# Minibinder against a Pseudomonas colicin immunity protein

Target sequence: MPESTNHLFAYVRKISDFRPDVTAIVLFNLKVEDDYRVYLEIRFKDYGKLQIEGDHLMLGLDEALESAKFEYGILPIDWRVMSEAEIQRIPFFVGGTSV

Starting binder sequence: NKREEVRAYVQDGIYVYKEDGALILEGEDGNEYEIGSLEDFKDLLLEHSDFFKGIPPDLFDKIAKALYEQIVNFFNQ

This is the structural model for those sequences.
């Protein structure tokens, strides 16, 4: 049950033709205003190893959810709320070069 | 790999890292730019990303501020 104030995680249901290496998606909630949030879509090659494929800023939750469904087959039931401890492990502030 | 340092991903092809006490933005062109302020960060995003050029200015200012604060807070840990 995705909420606009939570960080969300899902495994992909289908392999994207456009990004075939992506296996999991995090929607990182970024507060822009008191009543407005955007989401950094963080794409993982391997979530267990915290290997990031890339990221993409999404301007709204509905847009982010529809994009994930279209590209990766992710359904509302697939999303789970991430704990603060889990968020602290996310390596979107740790990574390598794009080669 | 000397470039295996802590980095903040901002948008596809753009990231920020800290070097010698300074925040550095690296763009898709591989060039590096020192970020001395929020205004420097905004200018660099607009210069190096068509995505950010397409965002209405008032909304862009708010998004850039939120991103900058997240990045600064992370590297001040």
């Amino acid at each position: 049950m995705p909420e606009s104030t939570n960080h969300l995680f899902a495994y992909v249901r289908k392999i994207s033709d456009f990004r075939p290496d992506v296996t999991a998606i995090v929607l990182f909630n970024l507060k822009v205003e008191d009543d407005y949030r955007v989401y950094l879509e963080i794409r993982f090659k391997d979530y267990g190893k915290l290997q990031i494929e890339g990221d993409h800023l999404m301007l709204g939750l509905d847009e982010a959810l529809e994009s994930a469904k279209f590209e990766y087959g992710i359904l509302p039931i697939d999303w789970r709320v991430m704990s603060e401890a889990e968020i602290q492990r996310i390596p979107f502030f740790v990574g390598g070069t794009s080669v | 790999n000397k470039r295996e340092e802590v980095r903040a991903y901002v948008q596809d092809g753009i990231y920020v890292y800290k070097e010698d006490g300074a925040l550095i933005l690296e763009g898709e062109d591989g060039n590096e730019y020192e970020i001395g302020s929020l205004e420097d960060f905004k200018d660099l995003l607009l210069e190096h990303s068509d995505f950010f050029k397409g965002i209405p200015p008032d909304l862009f200012d708010k998004i850039a501020k939120a991103l900058y604060e997240q990045i600064v807070n992370f590297f001040n840990q």

All structures and binding outcomes here are computed rather than measured.

## Strand 1 and the helical contacts

The first step pairs V10P with K62H. In the starting binder, the initial baseline, V10 grazes target L40 and D55, while K62 forms a salt bridge with target E33. The variant is predicted to be a weaker binder and is dropped. It cannot be placed reliably on the target. Proline may disrupt strand 1, and histidine, being mostly uncharged, may fail to replace the salt bridge.

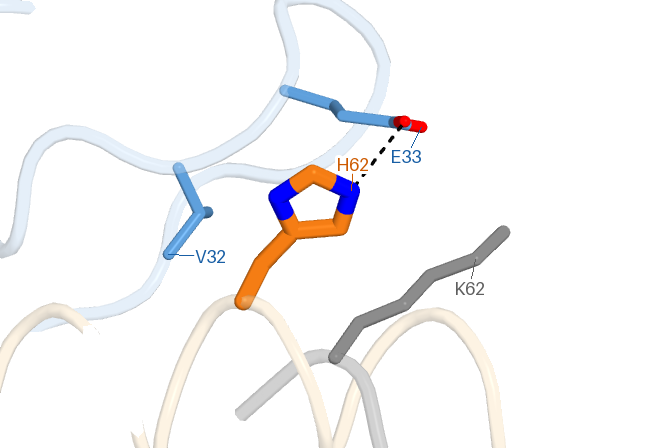
K62H near target V32 and E33, with the old side chain gray, the new one orange and target residues blue. Here and below, any dashes link polar atoms that lie close in one sampled model; the discussion ignores those that don't recur across predictions.

F51Y adds a hydroxyl to a helix 2 ring that rests on target L57. The modelled interaction matches that of the baseline, which stays. Y51 touches target H56 and L57 and hydrogen-bonds to the L57 backbone. However, the pose shifts and binder R7 loses its backbone bond to target V94, possibly offsetting the gain.

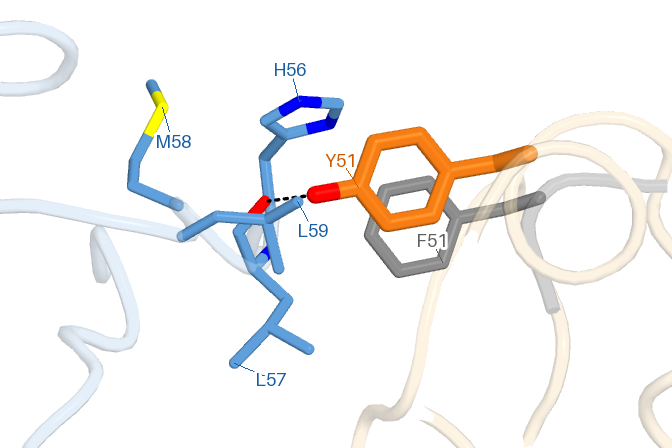
F51Y beside target H56, L57 and L59.

R7K and A8Y come next. R7 makes backbone hydrogen bonds with target F93 and V94, and A8 touches F93. The variant is expected to engage the target less strongly and is set aside. No dependable pose emerges; perhaps tyrosine is too large for the space around position 8.

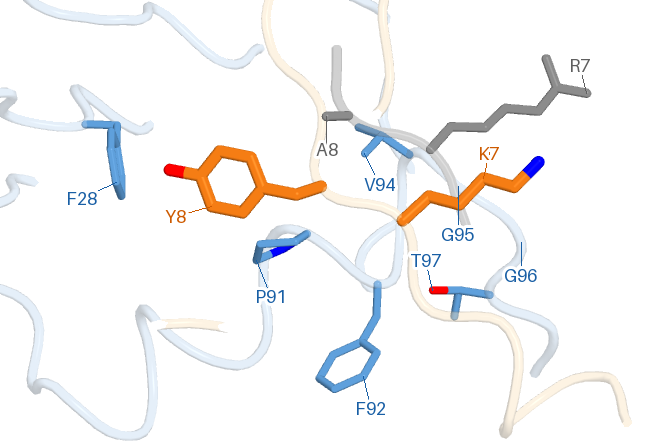
R7K and A8Y near target F28, P91, F92 and V94.

Y9F alters a ring lying against target I52 and D55, and L67F enlarges a helix 3 contact with target L30. Together they keep the baseline's predicted strength and are not adopted. F9 retains both contacts, and F67 additionally reaches target L57 and F92, suggesting room for a larger hydrophobic side chain.

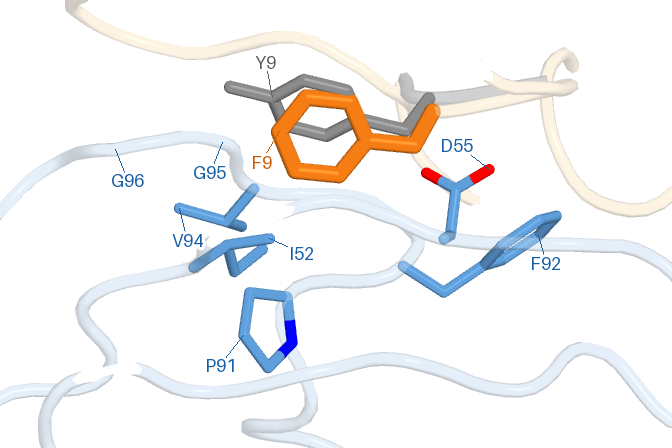
Y9F beside target I52, D55 and F92.

With I63Y and Q70F, helix 3 takes aromatic rings where I63 meets target V32 and V38 and Q70 meets target F28. The binder is now predicted to bind less readily, so the baseline stands. Its placement is uncertain, and crowding by either ring is a plausible cause.

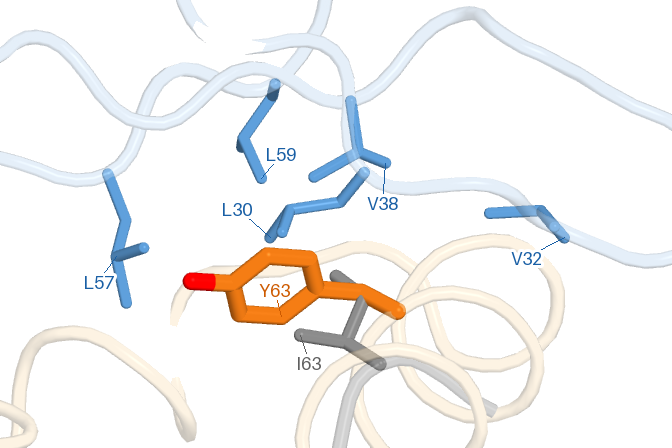
I63Y among target L30, V32 and V38.

A66L and F74R replace an alanine touching target L30 and V32 and a ring touching target F93. Set against the baseline, computed binding is indistinguishable, and neither is kept. L66 touches only target L30, which binder L67 no longer reaches, and R74 just brushes target V94. The ring at 74 appears dispensable in this pairing.

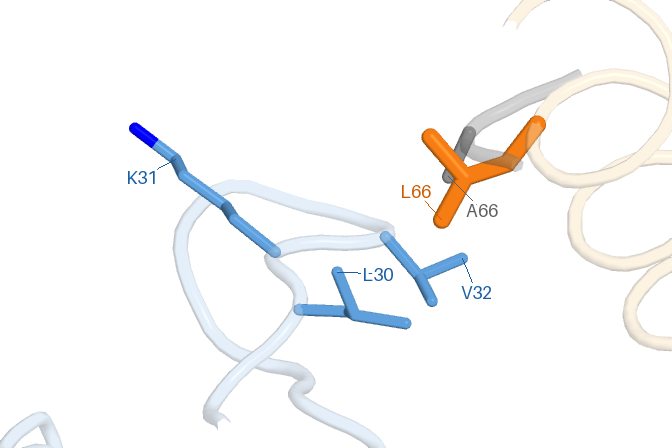
A66L beside target L30, K31 and V32.

## Target residues 55–57 and the aromatic patch

Q11N shortens a strand 1 side chain that hydrogen-bonds to target H56 and the L57 backbone. The variant is predicted to be a much stronger binder and becomes the baseline. N11 keeps both bonds, nestles against target L57 and adds a backbone hydrogen bond to target D55. Binder G13 also bonds to D55, and binder D12 settles against H56. The shorter amide probably draws the adjoining loop closer to the target.

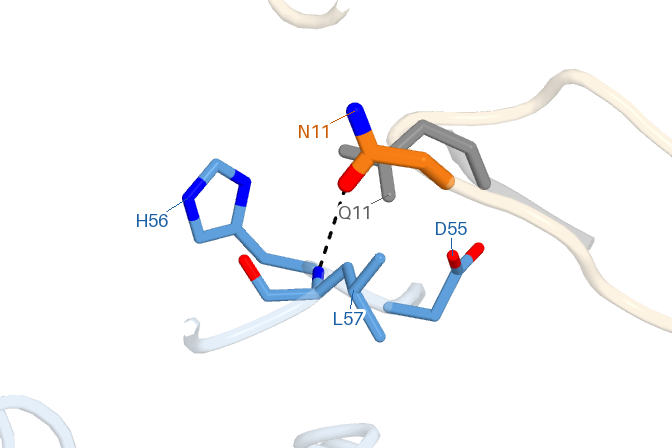
Q11N with target D55, H56 and L57.

The next step combines Y9F with Q70R. Y9 lies against target I52 and D55, and Q70 now touches target L30. Carrying both, the binder forms a weaker modelled interaction, and the pair is dropped. F9 loses I52, R70 moves to target F28 and F92, and binder D12 and G13 each lose a backbone bond to D55. That loosened loop may explain the decline.

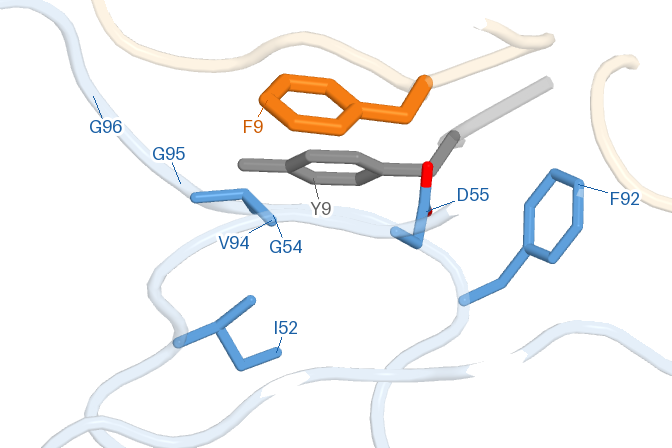
Y9F near target I52, G54 and D55.

Q70I and F74Y change the helix 3 residues touching target L30 and F93, respectively. The variant is expected to engage the target less strongly and is not retained. I70 meets target F92 and F93, and Y74 stays on F93. Further away, binder Y9, N11 and D12 lose contacts, suggesting that repacking this helix disturbs the strand and loop.

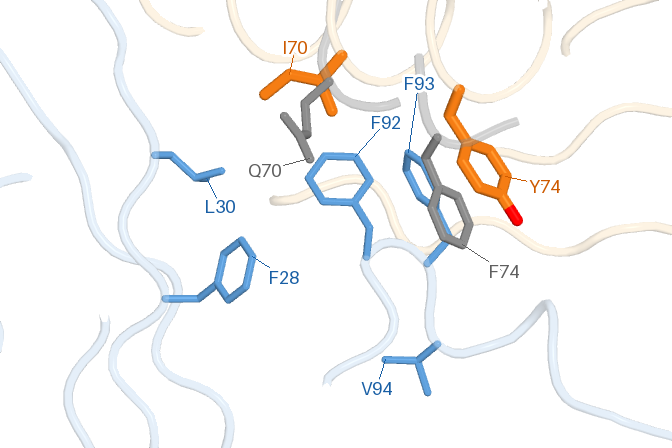
F74Y and Q70I near target F28, L30, F92 and F93.

R7M and K62L replace two positive residues: R7, backbone-bonded to target V94, and K62, paired with target E33. The predicted interaction loses much of its strength, and the baseline stays. M7 only skims target residues 92–94, while L62 touches target V32 and E33 without a salt bridge. Binder D12 gains a salt bridge to target R43 but loses its bond to target H56 and sits near the like-charged D55. Both the lost anchors and the rearranged loop may contribute.

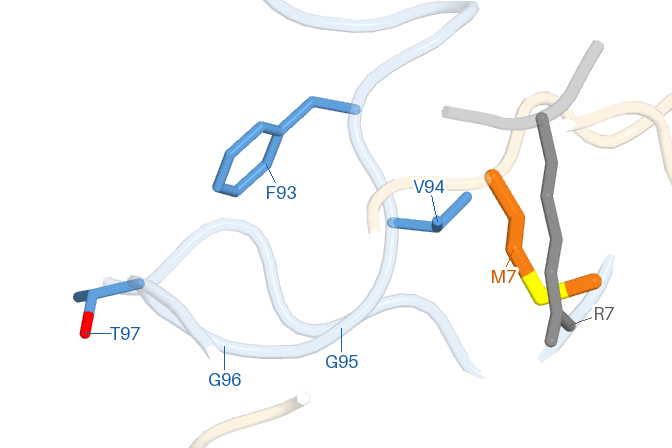
R7M beside target F93, V94 and G95.

V6Y and Y15F follow. V6 touches target V94, whereas Y15, on strand 2, has no consistent target contact. The binder is now predicted to bind more readily, and both substitutions enter the baseline. Y6 lies against target F92, and F15 still makes no lasting contact. Aromatic packing is the likelier explanation, though neither substitution is tested alone.

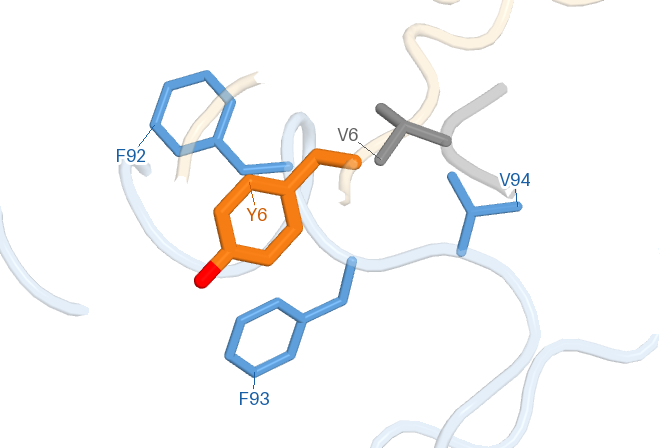
V6Y beside target F92, F93 and V94.

## Strand 1, its loops and the hydrophobic face

Y9R puts a positive charge where tyrosine meets target I52 and D55. Computed binding is indistinguishable from the baseline's, so Y9 stays. R9 keeps both contacts and adds a salt bridge to D55, whose benefit may be cancelled by the cost of removing water from the charges.

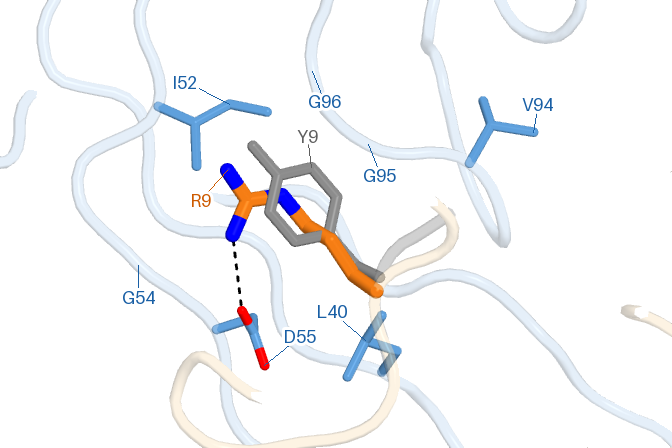
Y9R near target L40, I52 and D55.

N11T is paired with F52R. N11 hydrogen-bonds to target D55 and L57, and F52, on helix 2, leans on that same leucine. The variant is predicted to be a much weaker binder and is discarded. T11 bonds only to D55, R52 finds no stable partner, and binder D12 and G13 lose hydrogen bonds. Threonine probably cannot reproduce the amide's geometry, and losing the ring may add to the cost.

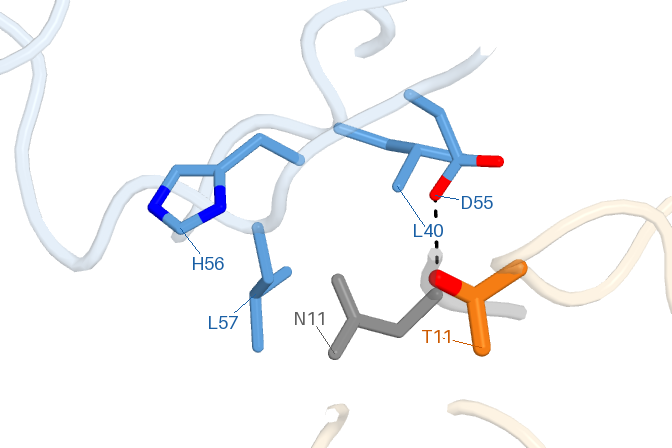
N11T with target D55, H56 and L57.

Y6M and I55F alter binder loop residues that touch target F92 and L59, respectively. The modelled interaction is weaker than that of the baseline, which stays. M6 moves to target P91, while F55 remains on target L59 and binder F51 loses its contact there. Either the missing ring at 6 or competition for target L59 could be responsible.

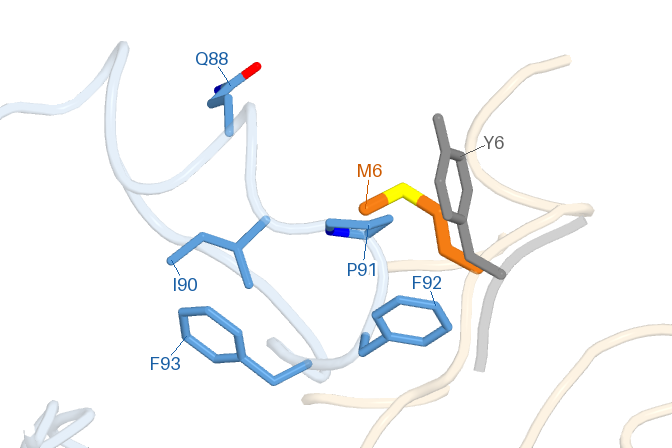
Y6M near target P91, F92 and F93.

Y9F returns with A66I. Y9 contacts target I52 and D55, and A66 fits against target L30 and V32. The variant is expected to engage the target far less strongly and is dropped. The pose shifts, F9 keeps only D55, I66 keeps only V32, and binder D12 and G13 lose hydrogen bonds. Since Y9F and A66L are each tolerated in earlier pairings, isoleucine's branching close to the helix backbone may be the difficulty.

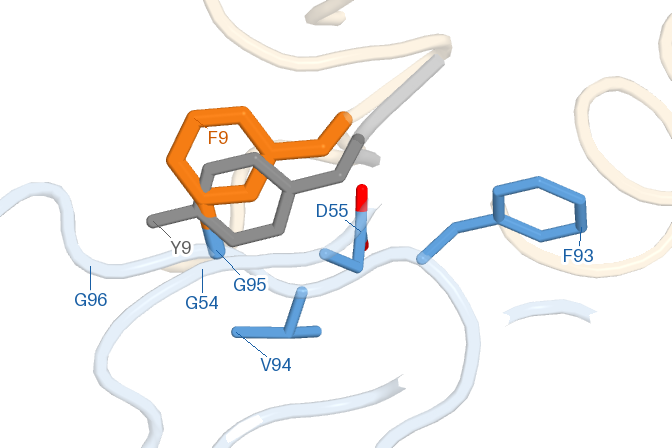
Y9F near target G54, D55 and V94, with the old binder laid onto the new pose.

Another step joins Y9F to D12G. Y9 rests on target I52 and D55, while D12 hydrogen-bonds to target H56 and, through its backbone, to D55. The predicted interaction loses strength, and neither is adopted. F9 keeps its contacts, but G12 retains only part of the bonding to D55, and binder G13 lets go. Glycine removes the side chain and probably leaves the loop too flexible.

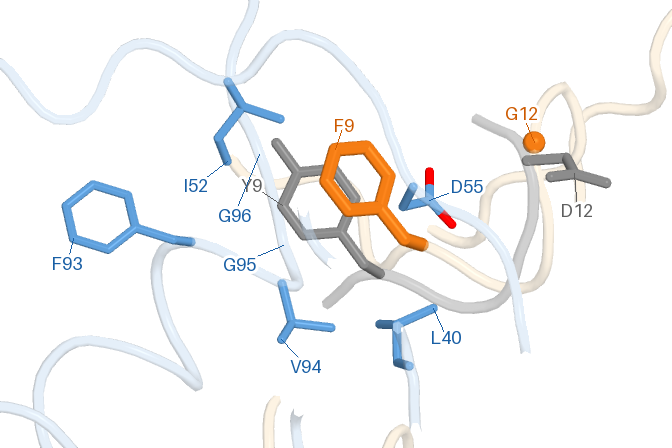
Y9F and D12G near target L40, I52 and D55.

A8H accompanies a second use of F51Y. In this baseline A8 has no persistent contact, and F51 touches target H56, L57 and L59. The binder is now predicted to bind more readily, and both are carried forward. H8 meets target F92, Y51 adds a hydrogen bond to the L57 backbone, and binder Q70 gains target F28. F51Y alone makes no clear difference in the starting design, so the gain may come from H8, the changed background or their combination.

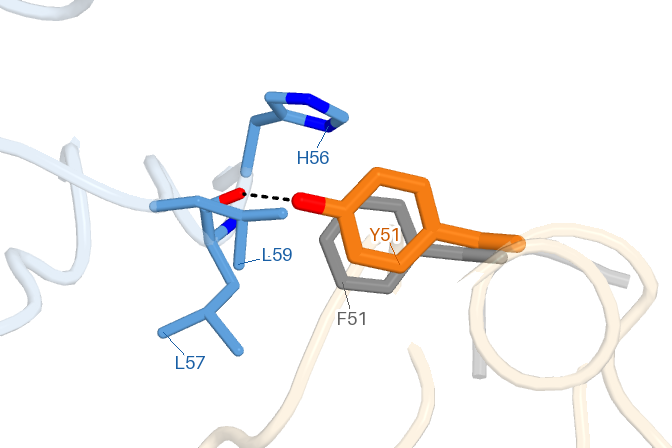
F51Y against target H56, L57 and L59.

L67D places a carboxylate where the helix 3 leucine touches target L30. Set against the baseline, computed binding is far inferior, and L67 stays. No trustworthy pose is found, probably because burying a charge against a hydrophobic surface is costly.

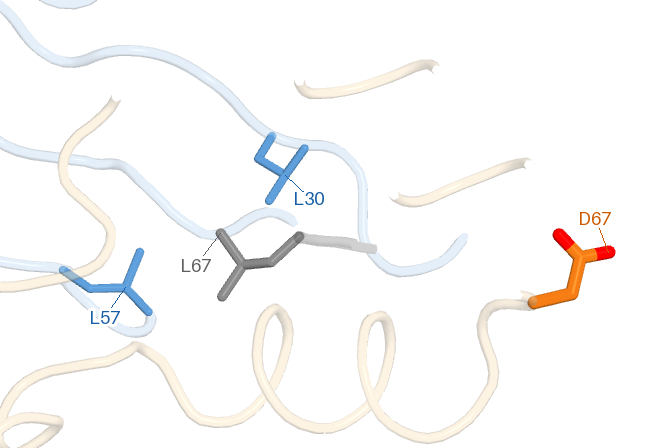
L67D near target L30 and L57, with the variant laid onto the earlier design's pose.

## The whole interface

The best design carries V6Y, A8H, Q11N, Y15F and F51Y. Its interface is modelled with confidence, and its predicted binding is far stronger than the starting design's.

Final binder sequence: NKREEYRHYVNDGIFVYKEDGALILEGEDGNEYEIGSLEDFKDLLLEHSDYFKGIPPDLFDKIAKALYEQIVNFFNQ

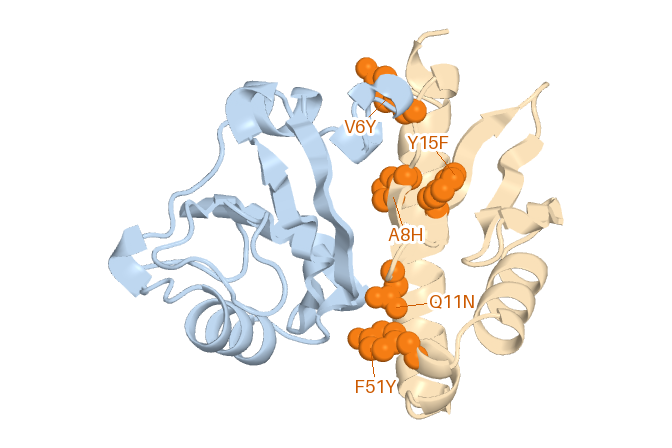
The final complex, with the target pale blue, the binder pale orange and side chains that differ from the start as orange spheres.

The predictions favor a close hydrogen-bond network between binder N11, D12 and G13 and target D55, H56 and L57. The short amide at 11 is the only gain traced to a single substitution. Around it, they favor binder rings at 51 and 52 against target L57, and at 6 and 8 against target residues 92–94. Binder position 9 accepts tyrosine or arginine against target I52 and D55.

On helix 3, the favored design sets hydrophobic L59, I63, A66 and L67 against target L30, V32, Y36 and V38, with a positive K62 opposite target E33. The clearest thing to avoid is a negative charge at binder position 67. Paired substitutions also argue, less directly, against proline at 10, glycine at 12, tyrosine at 63, isoleucine at 66, and replacing binder R7, K62 or Q70. New contacts elsewhere bring no predicted gain when the loop's hydrogen bonds to target D55 are lost.